Mutating a nanobody against a WbqC-like protein

The target was a WbqC-like protein from unclassified Bacteroidota, possibly a single domain of it: MIILSSHYLPCIEWFRALLSEQDVIIDIHEHFLKQTYRNRANILSSNGKLALSIPVKKFANHTPIVDIKIENGFPWQHQHWQAIVSAYNSAPYFLYYQDYFKPLFEKEFTSLVEWNTELLKVCLKLMKLDLSIQYSDNYYKCMSDDVDYRMLISPKNKEEVITPTYHQVFSEKLLFEPNLSIVDVLFNHGPRWKEFL

The starting nanobody (VHH) was: EVQLVESGGGLVQPGGSLRLSCAASGSSFEILLMAWYRQAPGKGRELVAGINGKGRTRYADSVKGRFTISRDNAKNTLYLQMNSLRPEDTAVYYCAFLVLDLVTDEIYEYWGQGTLVTVSS

Predicted complex (target, then binder):
Amino acid sequence: MIILSSHYLPCIEWFRALLSEQDVIIDIHEHFLKQTYRNRANILSSNGKLALSIPVKKFANHTPIVDIKIENGFPWQHQHWQAIVSAYNSAPYFLYYQDYFKPLFEKEFTSLVEWNTELLKVCLKLMKLDLSIQYSDNYYKCMSDDVDYRMLISPKNKEEVITPTYHQVFSEKLLFEPNLSIVDVLFNHGPRWKEFL
Amino acid sequence: EVQLVESGGGLVQPGGSLRLSCAASGSSFEILLMAWYRQAPGKGRELVAGINGKGRTRYADSVKGRFTISRDNAKNTLYLQMNSLRPEDTAVYYCAFLVLDLVTDEIYEYWGQGTLVTVSS
Repeated sequence: MIILSSHYLPCIEWFRALLSEQDVIIDIHEHFLKQTYRNRANILSSNGKLALSIPVKKFANHTPIVDIKIENGFPWQHQHWQAIVSAYNSAPYFLYYQDYFKPLFEKEFTSLVEWNTELLKVCLKLMKLDLSIQYSDNYYKCMSDDVDYRMLISPKNKEEVITPTYHQVFSEKLLFEPNLSIVDVLFNHGPRWKEFL
Repeated sequence: EVQLVESGGGLVQPGGSLRLSCAASGSSFEILLMAWYRQAPGKGRELVAGINGKGRTRYADSVKGRFTISRDNAKNTLYLQMNSLRPEDTAVYYCAFLVLDLVTDEIYEYWGQGTLVTVSS
């Protein structure tokens, strides 16, 4: 069993694990961790790597991620969407893909997991992946033959992710940025996304 | 399978105009996105303009206000009206269609062979 966390616009590494041909469970009853991909997505702007962080309401220690609420007192959906448009307006496939993402950024969500899940469904649809995603009913206890990514796929992980290089919007100005949100691959390469995982 | 044929390229003086056409032939497909790209000698291919299935358009900054992308859905034909042409617009222009194949339910991209536009006095 591959064990994943619920992530915001998941990175390439997360998708490589999802597509590993092993059974996958997303643990929505794990405890939420700040400063992780659970509420943060990295994109490439004209000024370099940019973290999009979803504000969350105050929560107690050991709160399951399924219980984490979004702080909608800040205009984060508008700000994130404007950042995505600014970063990817000149990407070859953004003109097509934007119409699938934009409606979600115009609809209010209160649950972080619900938001992450609806965005994942859009990504899977655009990637033409017909996957049955298993979600935990309780905290998933790791078994001896499981592969647990809940702590390994993290912005704090110092190990370099080895993935194919590919053209990014600002490649004439900026060095290649690995392991960004999957949308970086989708917006730049469209139906050829498999080549870059 | 979809075939794309560009036409309308040629030699024009600075300040002149050209209209490019790209005709798609084939069956059992839905057009998701249509775009014009160009490649100048010694340069990479760059996006010039795009139009999606809903008619939303986009232009590279270098061509905004001078170029107009349009389509004729009945003929599956893409157009690029190029006005106020400059020497830096000299390139091979390619059309590309992103299509949904209605038989396989897969998304494919098709490219034309290109049409040369030369802007010089």

Residues are numbered sequentially along each chain, not by an antibody scheme. The structures and binding effects described here were computed, so they are plausible estimates and not measurements.

The site centered on the target's helical Leu95 and Tyr96 and the loop residues Tyr93 and Pro191, bordered by Asp99, Lys102, Lys128 and the loop from Asn89 to Pro92. The nanobody covered the center with Leu32 and Leu33 of CDR1 and Leu98, Ile107 and Glu109 of CDR3. Its CDR2 residues Asn52, Arg56 and Arg58 gathered around target Leu95, while its CDR3 Asp105 reached target Lys128. Each variant was built on and compared with the best design so far, the incumbent.

In the presence of Asp105Glu, predicted binding appeared diminished. The binder's aspartate had formed a salt bridge with target Lys128, whereas glutamate only grazed that lysine. Since the charge was unchanged, the extra methylene probably misplaced the carboxylate. The starting design remained the incumbent.

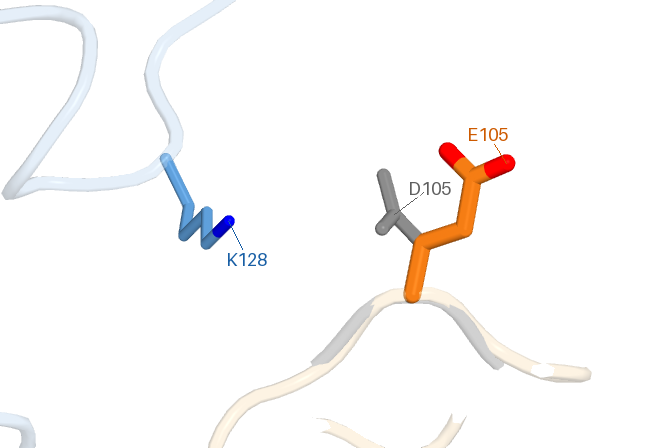
Asp105Glu beside target Lys128, with the old side chain in gray, the new one in orange and the target in blue. Only one of the repeated predictions is pictured each time, with dashes for its possible hydrogen bonds; the discussion ignores those that don't recur across predictions.

The Gly53Ser/Arg56Asp/Arg58Gly variant was predicted to perform on par with the incumbent and was not kept. Binder position 53 made no steady contact either way. Arg56 had lain against target Leu95 and paired with Asp99, though near the like-charged Lys102; aspartate instead put a negative charge beside Asp99. Gly58 gave up the arginine's hydrogen bonds to the backbone of target Asn89 and Ala91, and binder Asp105 lost its salt bridge. New contacts may have compensated, as binder Lys54 paired with Asp99, Leu47 met Pro92 and Ile107 met Tyr96.

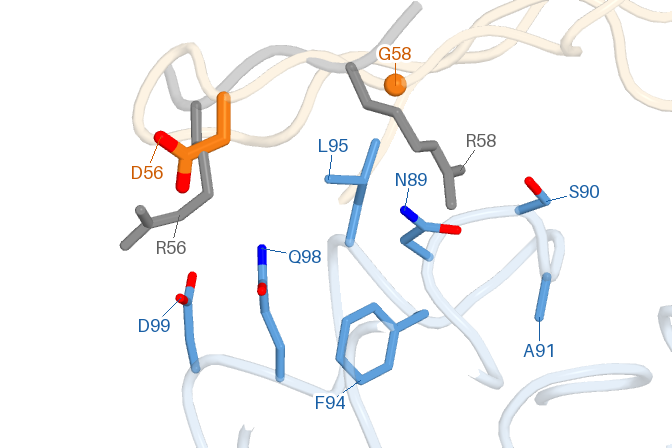
Arg58Gly and Arg56Asp with target Asn89, Ala91, Leu95 and Asp99.

Leu32Tyr/Lys54Asp/Asp105Ser was evaluated next, and the prediction was strongly unfavorable. The nanobody could no longer be placed reliably. The mutations enlarged the residue resting on target Tyr96, brought an acid near target Asp99 and removed the charged partner of target Lys128. Any of these could have contributed.

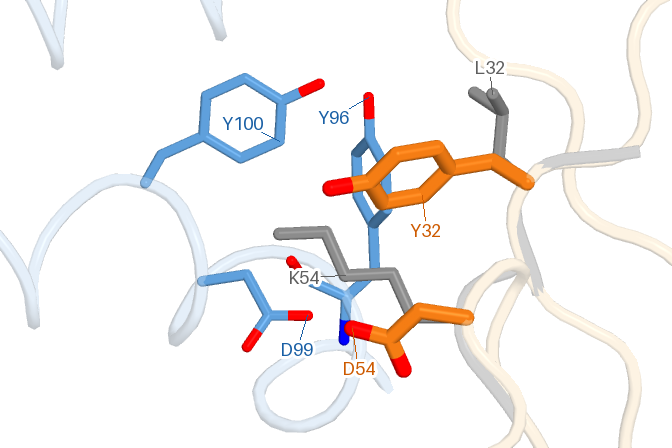
Leu32Tyr and Lys54Asp laid onto the earlier pose, near target Tyr96, Asp99 and Tyr100.

With Leu32Tyr/Leu98Ile/Asp105Gly, modelled binding appeared greatly diminished, and no dependable pose emerged. Binder Leu98 had fitted against target Tyr93, Tyr96 and Pro191, where isoleucine's earlier branch might fit poorly. But the variant also repeated the tyrosine at 32 and removed the acid at 105, so no single mutation could be blamed.

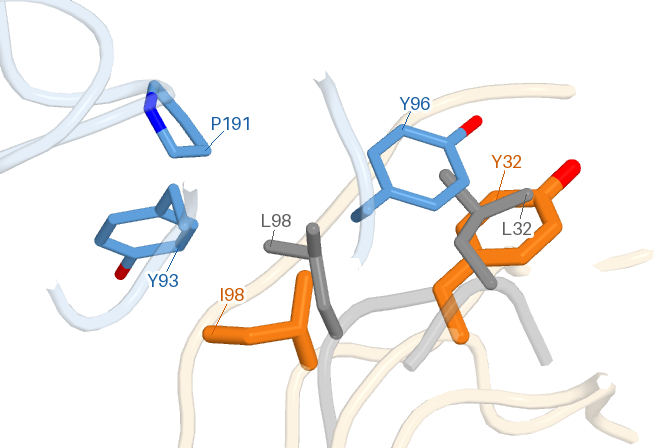
Leu98Ile and Leu32Tyr with target Tyr93, Tyr96 and Pro191.

The Leu33Phe variant was predicted to perform far worse than the incumbent. Binder Leu33 had nestled among target Tyr93, Leu95 and Tyr96, and with phenylalanine the binding mode became uncertain. Both side chains are hydrophobic, so the likely difficulty was a broad, rigid ring in a confined space.

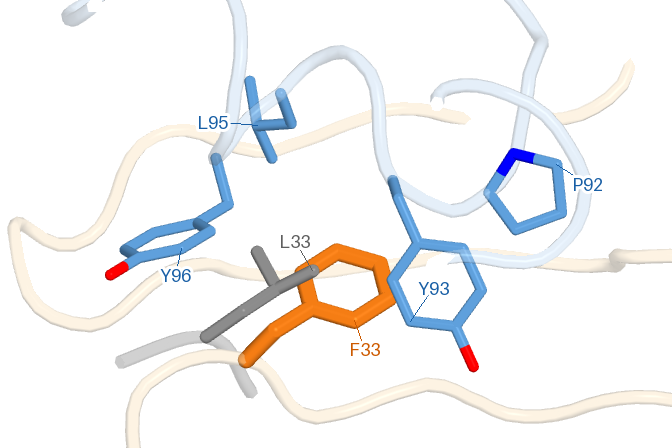
Leu33Phe among target Pro92, Tyr93, Leu95 and Tyr96.

For Leu100Asn in CDR3, the computed verdict was favorable. The binder's leucine had only brushed target Lys128, while asparagine formed a hydrogen bond with it. A small amide plausibly suited this charged edge better than a hydrocarbon with little to rest against. This variant became the incumbent.

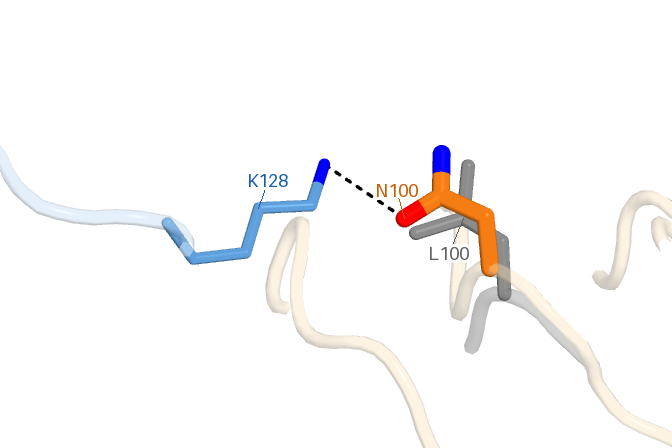
Leu100Asn beside target Lys128.

In the presence of Leu32Asn/Lys54Asp/Ile107Tyr, predicted binding fell sharply, leaving no trustworthy pose. Binder Leu32 had covered target Tyr96, and Ile107 had lain against target Lys128 and Pro191. Making the first polar and the second bulkier could have spoiled both contacts, and Asp54 might have repelled target Asp99. The effects could not be separated.

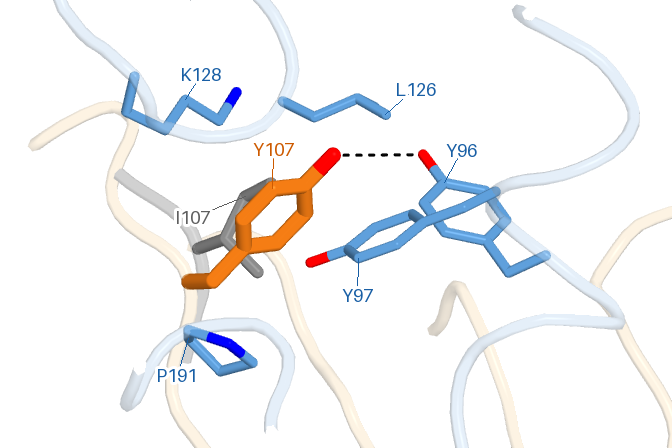
Ile107Tyr with target Tyr96, Leu126, Lys128 and Pro191.

The Leu32Phe/Arg56Lys/Asp105Tyr variant fared far worse than the incumbent in the prediction, and its position on the target was unresolved. Lysine kept the charge with which binder Arg56 had engaged target Asp99, but lacked its flat guanidinium group. Rings also replaced the leucine on target Tyr96 and the acid at target Lys128. Every variant altering binder Leu32 had so far done badly, though always with other mutations present.

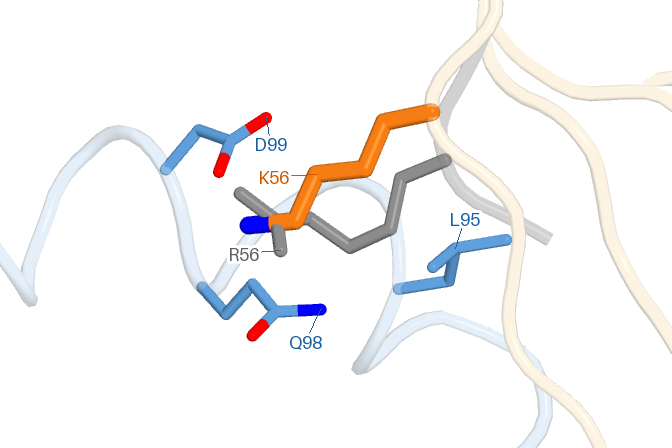
Arg56Lys with target Leu95, Gln98 and Asp99.

Arg58Tyr was assessed for its effect on binding, and the prediction was favorable. In the incumbent, binder Arg58 had hydrogen-bonded to the backbone of target Asn89, Ala91 and Pro92 and leaned on Leu95. Tyrosine gave up those bonds and settled against Asn89, Ser90 and Leu95. A ring lying along this loop was apparently worth more than a flexible, charged hydrogen-bond donor. The new incumbent carried both Asn100 and Tyr58.

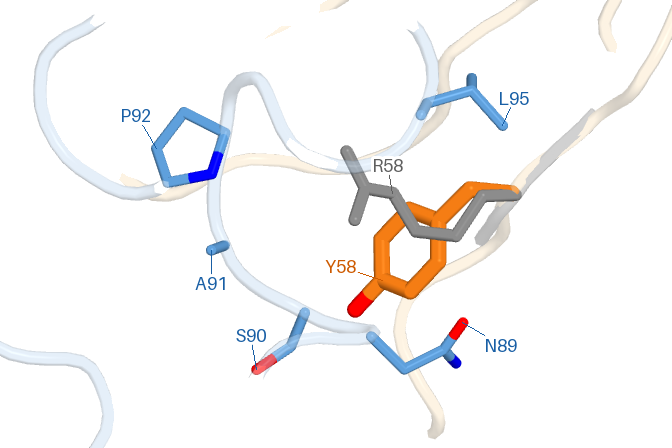
Arg58Tyr with target Asn89, Ser90, Ala91, Pro92 and Leu95.

With Leu98His, expected binding appeared severely diminished, and the complex could not be modelled with confidence. The binder's leucine had sat against target Tyr93, Tyr96 and Pro191. A flat, polar imidazole was probably a poor substitute in such nonpolar surroundings, where its nitrogens would need hydrogen-bonding partners.

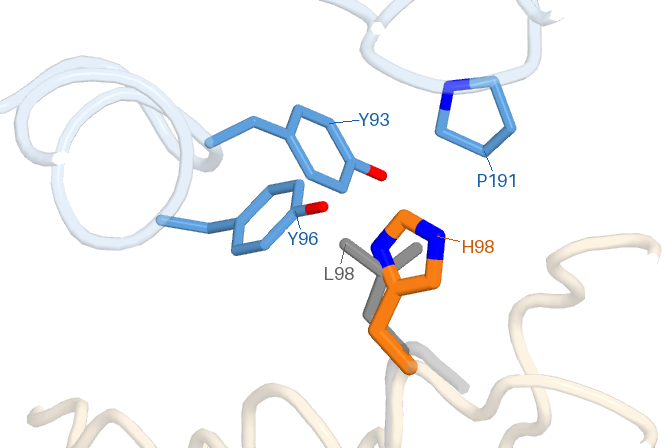
Leu98His laid onto the earlier pose, among target Tyr93, Tyr96 and Pro191.

The Leu33Met/Gly53Ser/Lys54Asn variant was predicted to outperform the incumbent. Binder Met33 kept the leucine's contacts with target Tyr93, Leu95 and Tyr96, its flexible chain perhaps adapting where phenylalanine could not. Ser53 made no steady contact. Asn54 formed a hydrogen bond with target Asp99, which the lysine had scarcely reached. That bond was the most visible gain, but no variant isolated it, and all three mutations passed into the new incumbent.

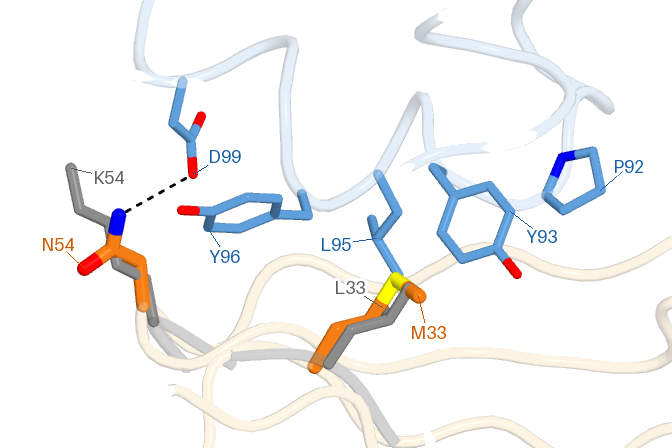
Leu33Met and Lys54Asn with target Tyr93, Leu95, Tyr96 and Asp99.

For Thr57Val in CDR2, the computed verdict was neutral. The binder's threonine and the similarly shaped valine both made only glancing contact with target Leu95, so exchanging a hydroxyl for a methyl presumably mattered little. The incumbent kept its threonine.

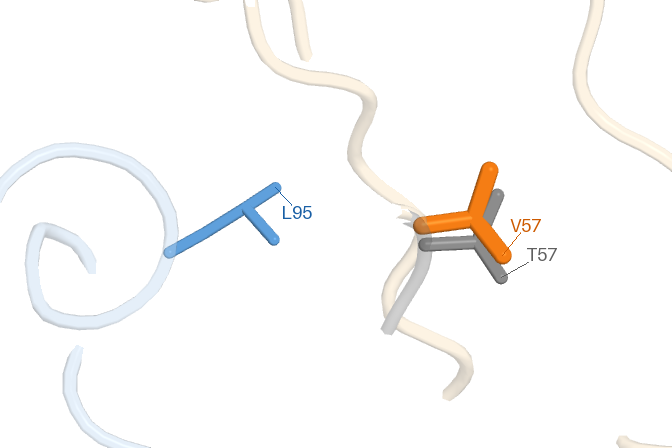
Thr57Val near target Leu95.

In the presence of Asp105Tyr, modelled binding appeared diminished. The tyrosine hardly met target Lys128, and both the salt bridge and the hydrogen bond from binder Asn100 to that lysine disappeared. Together with the glutamate result, this suggested that a short acid fitted here and perhaps helped hold the lysine in place. The nanobody still had a defined pose, so this mutation alone probably did not explain the earlier collapse of Leu32Phe/Arg56Lys/Asp105Tyr.

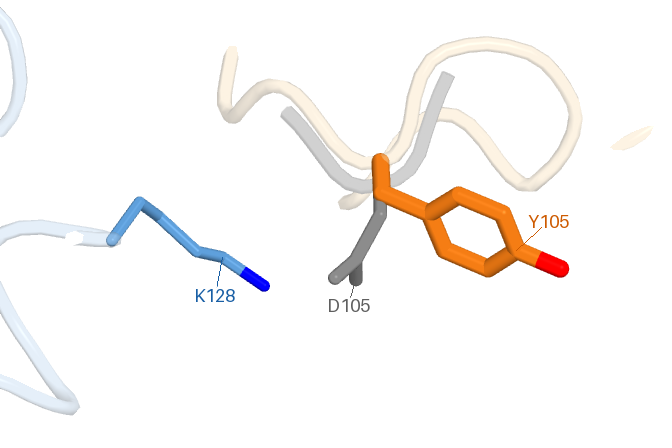
Asp105Tyr beside target Lys128.

The Tyr58Gln/Asn100Leu/Ile107Trp variant was predicted to perform far worse than the incumbent and yielded no reliable complex. It removed the binder's ring from target Asn89, Ser90 and Leu95, undid the amide's hydrogen bond to Lys128 and put a large indole by Lys128 and Pro191. Leu100 had supported a pose in the starting design, which cast more suspicion on the other mutations or on the combination.

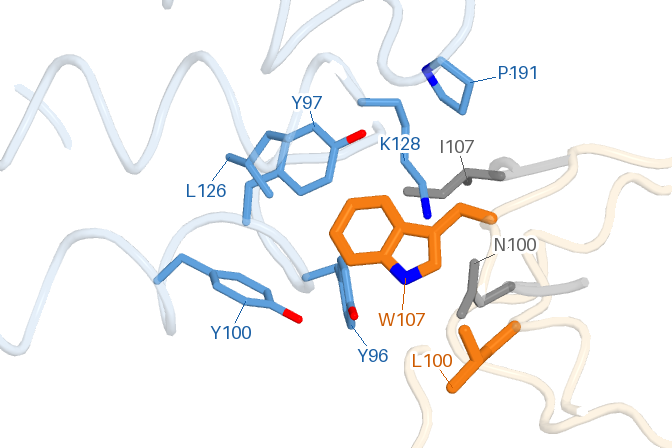
Ile107Trp and Asn100Leu with target Tyr96, Leu126, Lys128 and Pro191.

Asn52Asp was evaluated, and the prediction was strongly unfavorable, with no convincing placement of the nanobody. Binder Asn52 had rested on target Leu95 and hydrogen-bonded to both its backbone and Asp99. Aspartate is nearly the same shape, but its side chain normally cannot donate a hydrogen bond, and it would set a negative charge against Asp99. Those differences probably accounted for the loss.

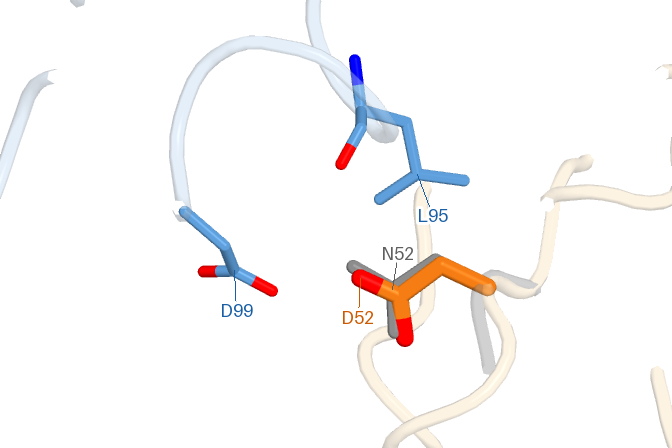
Asn52Asp laid onto the earlier pose, beside target Leu95 and Asp99.

The best design overall carried Leu33Met/Gly53Ser/Lys54Asn/Arg58Tyr/Leu100Asn. It was predicted to bind far better than the starting nanobody, through a confidently modelled interface.

Its sequence was: EVQLVESGGGLVQPGGSLRLSCAASGSSFEILMMAWYRQAPGKGRELVAGINSNGRTYYADSVKGRFTISRDNAKNTLYLQMNSLRPEDTAVYYCAFLVNDLVTDEIYEYWGQGTLVTVSS

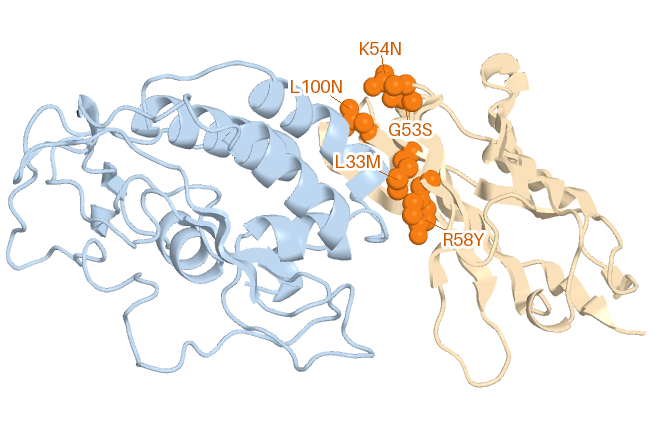
The final complex, with the target in pale blue, the binder in pale orange and the side chains that differ from the start as orange spheres.

Against this target, the predictions favored aliphatic side chains over the patch formed by Tyr93, Leu95, Tyr96 and Pro191: methionine or leucine at binder position 33 and leucine at 98. Leu32 and Ile107 also seemed worth keeping, although they were only changed in combinations. Binder Glu109, hydrogen-bonded to target Tyr93, went untested.

Around that patch, the predictions favored tyrosine at binder position 58 along the target's Asn89 and Ser90, and asparagine at 52 facing target Asp99. The best design also engaged Asp99 through Asn54 and Arg56, though the evidence for each was less direct. Target Lys128 was best served by asparagine at binder position 100 together with aspartate at 105. The substitutions to avoid, on these predictions, were phenylalanine at 33, histidine at 98, aspartate at 52, and glutamate or tyrosine at 105.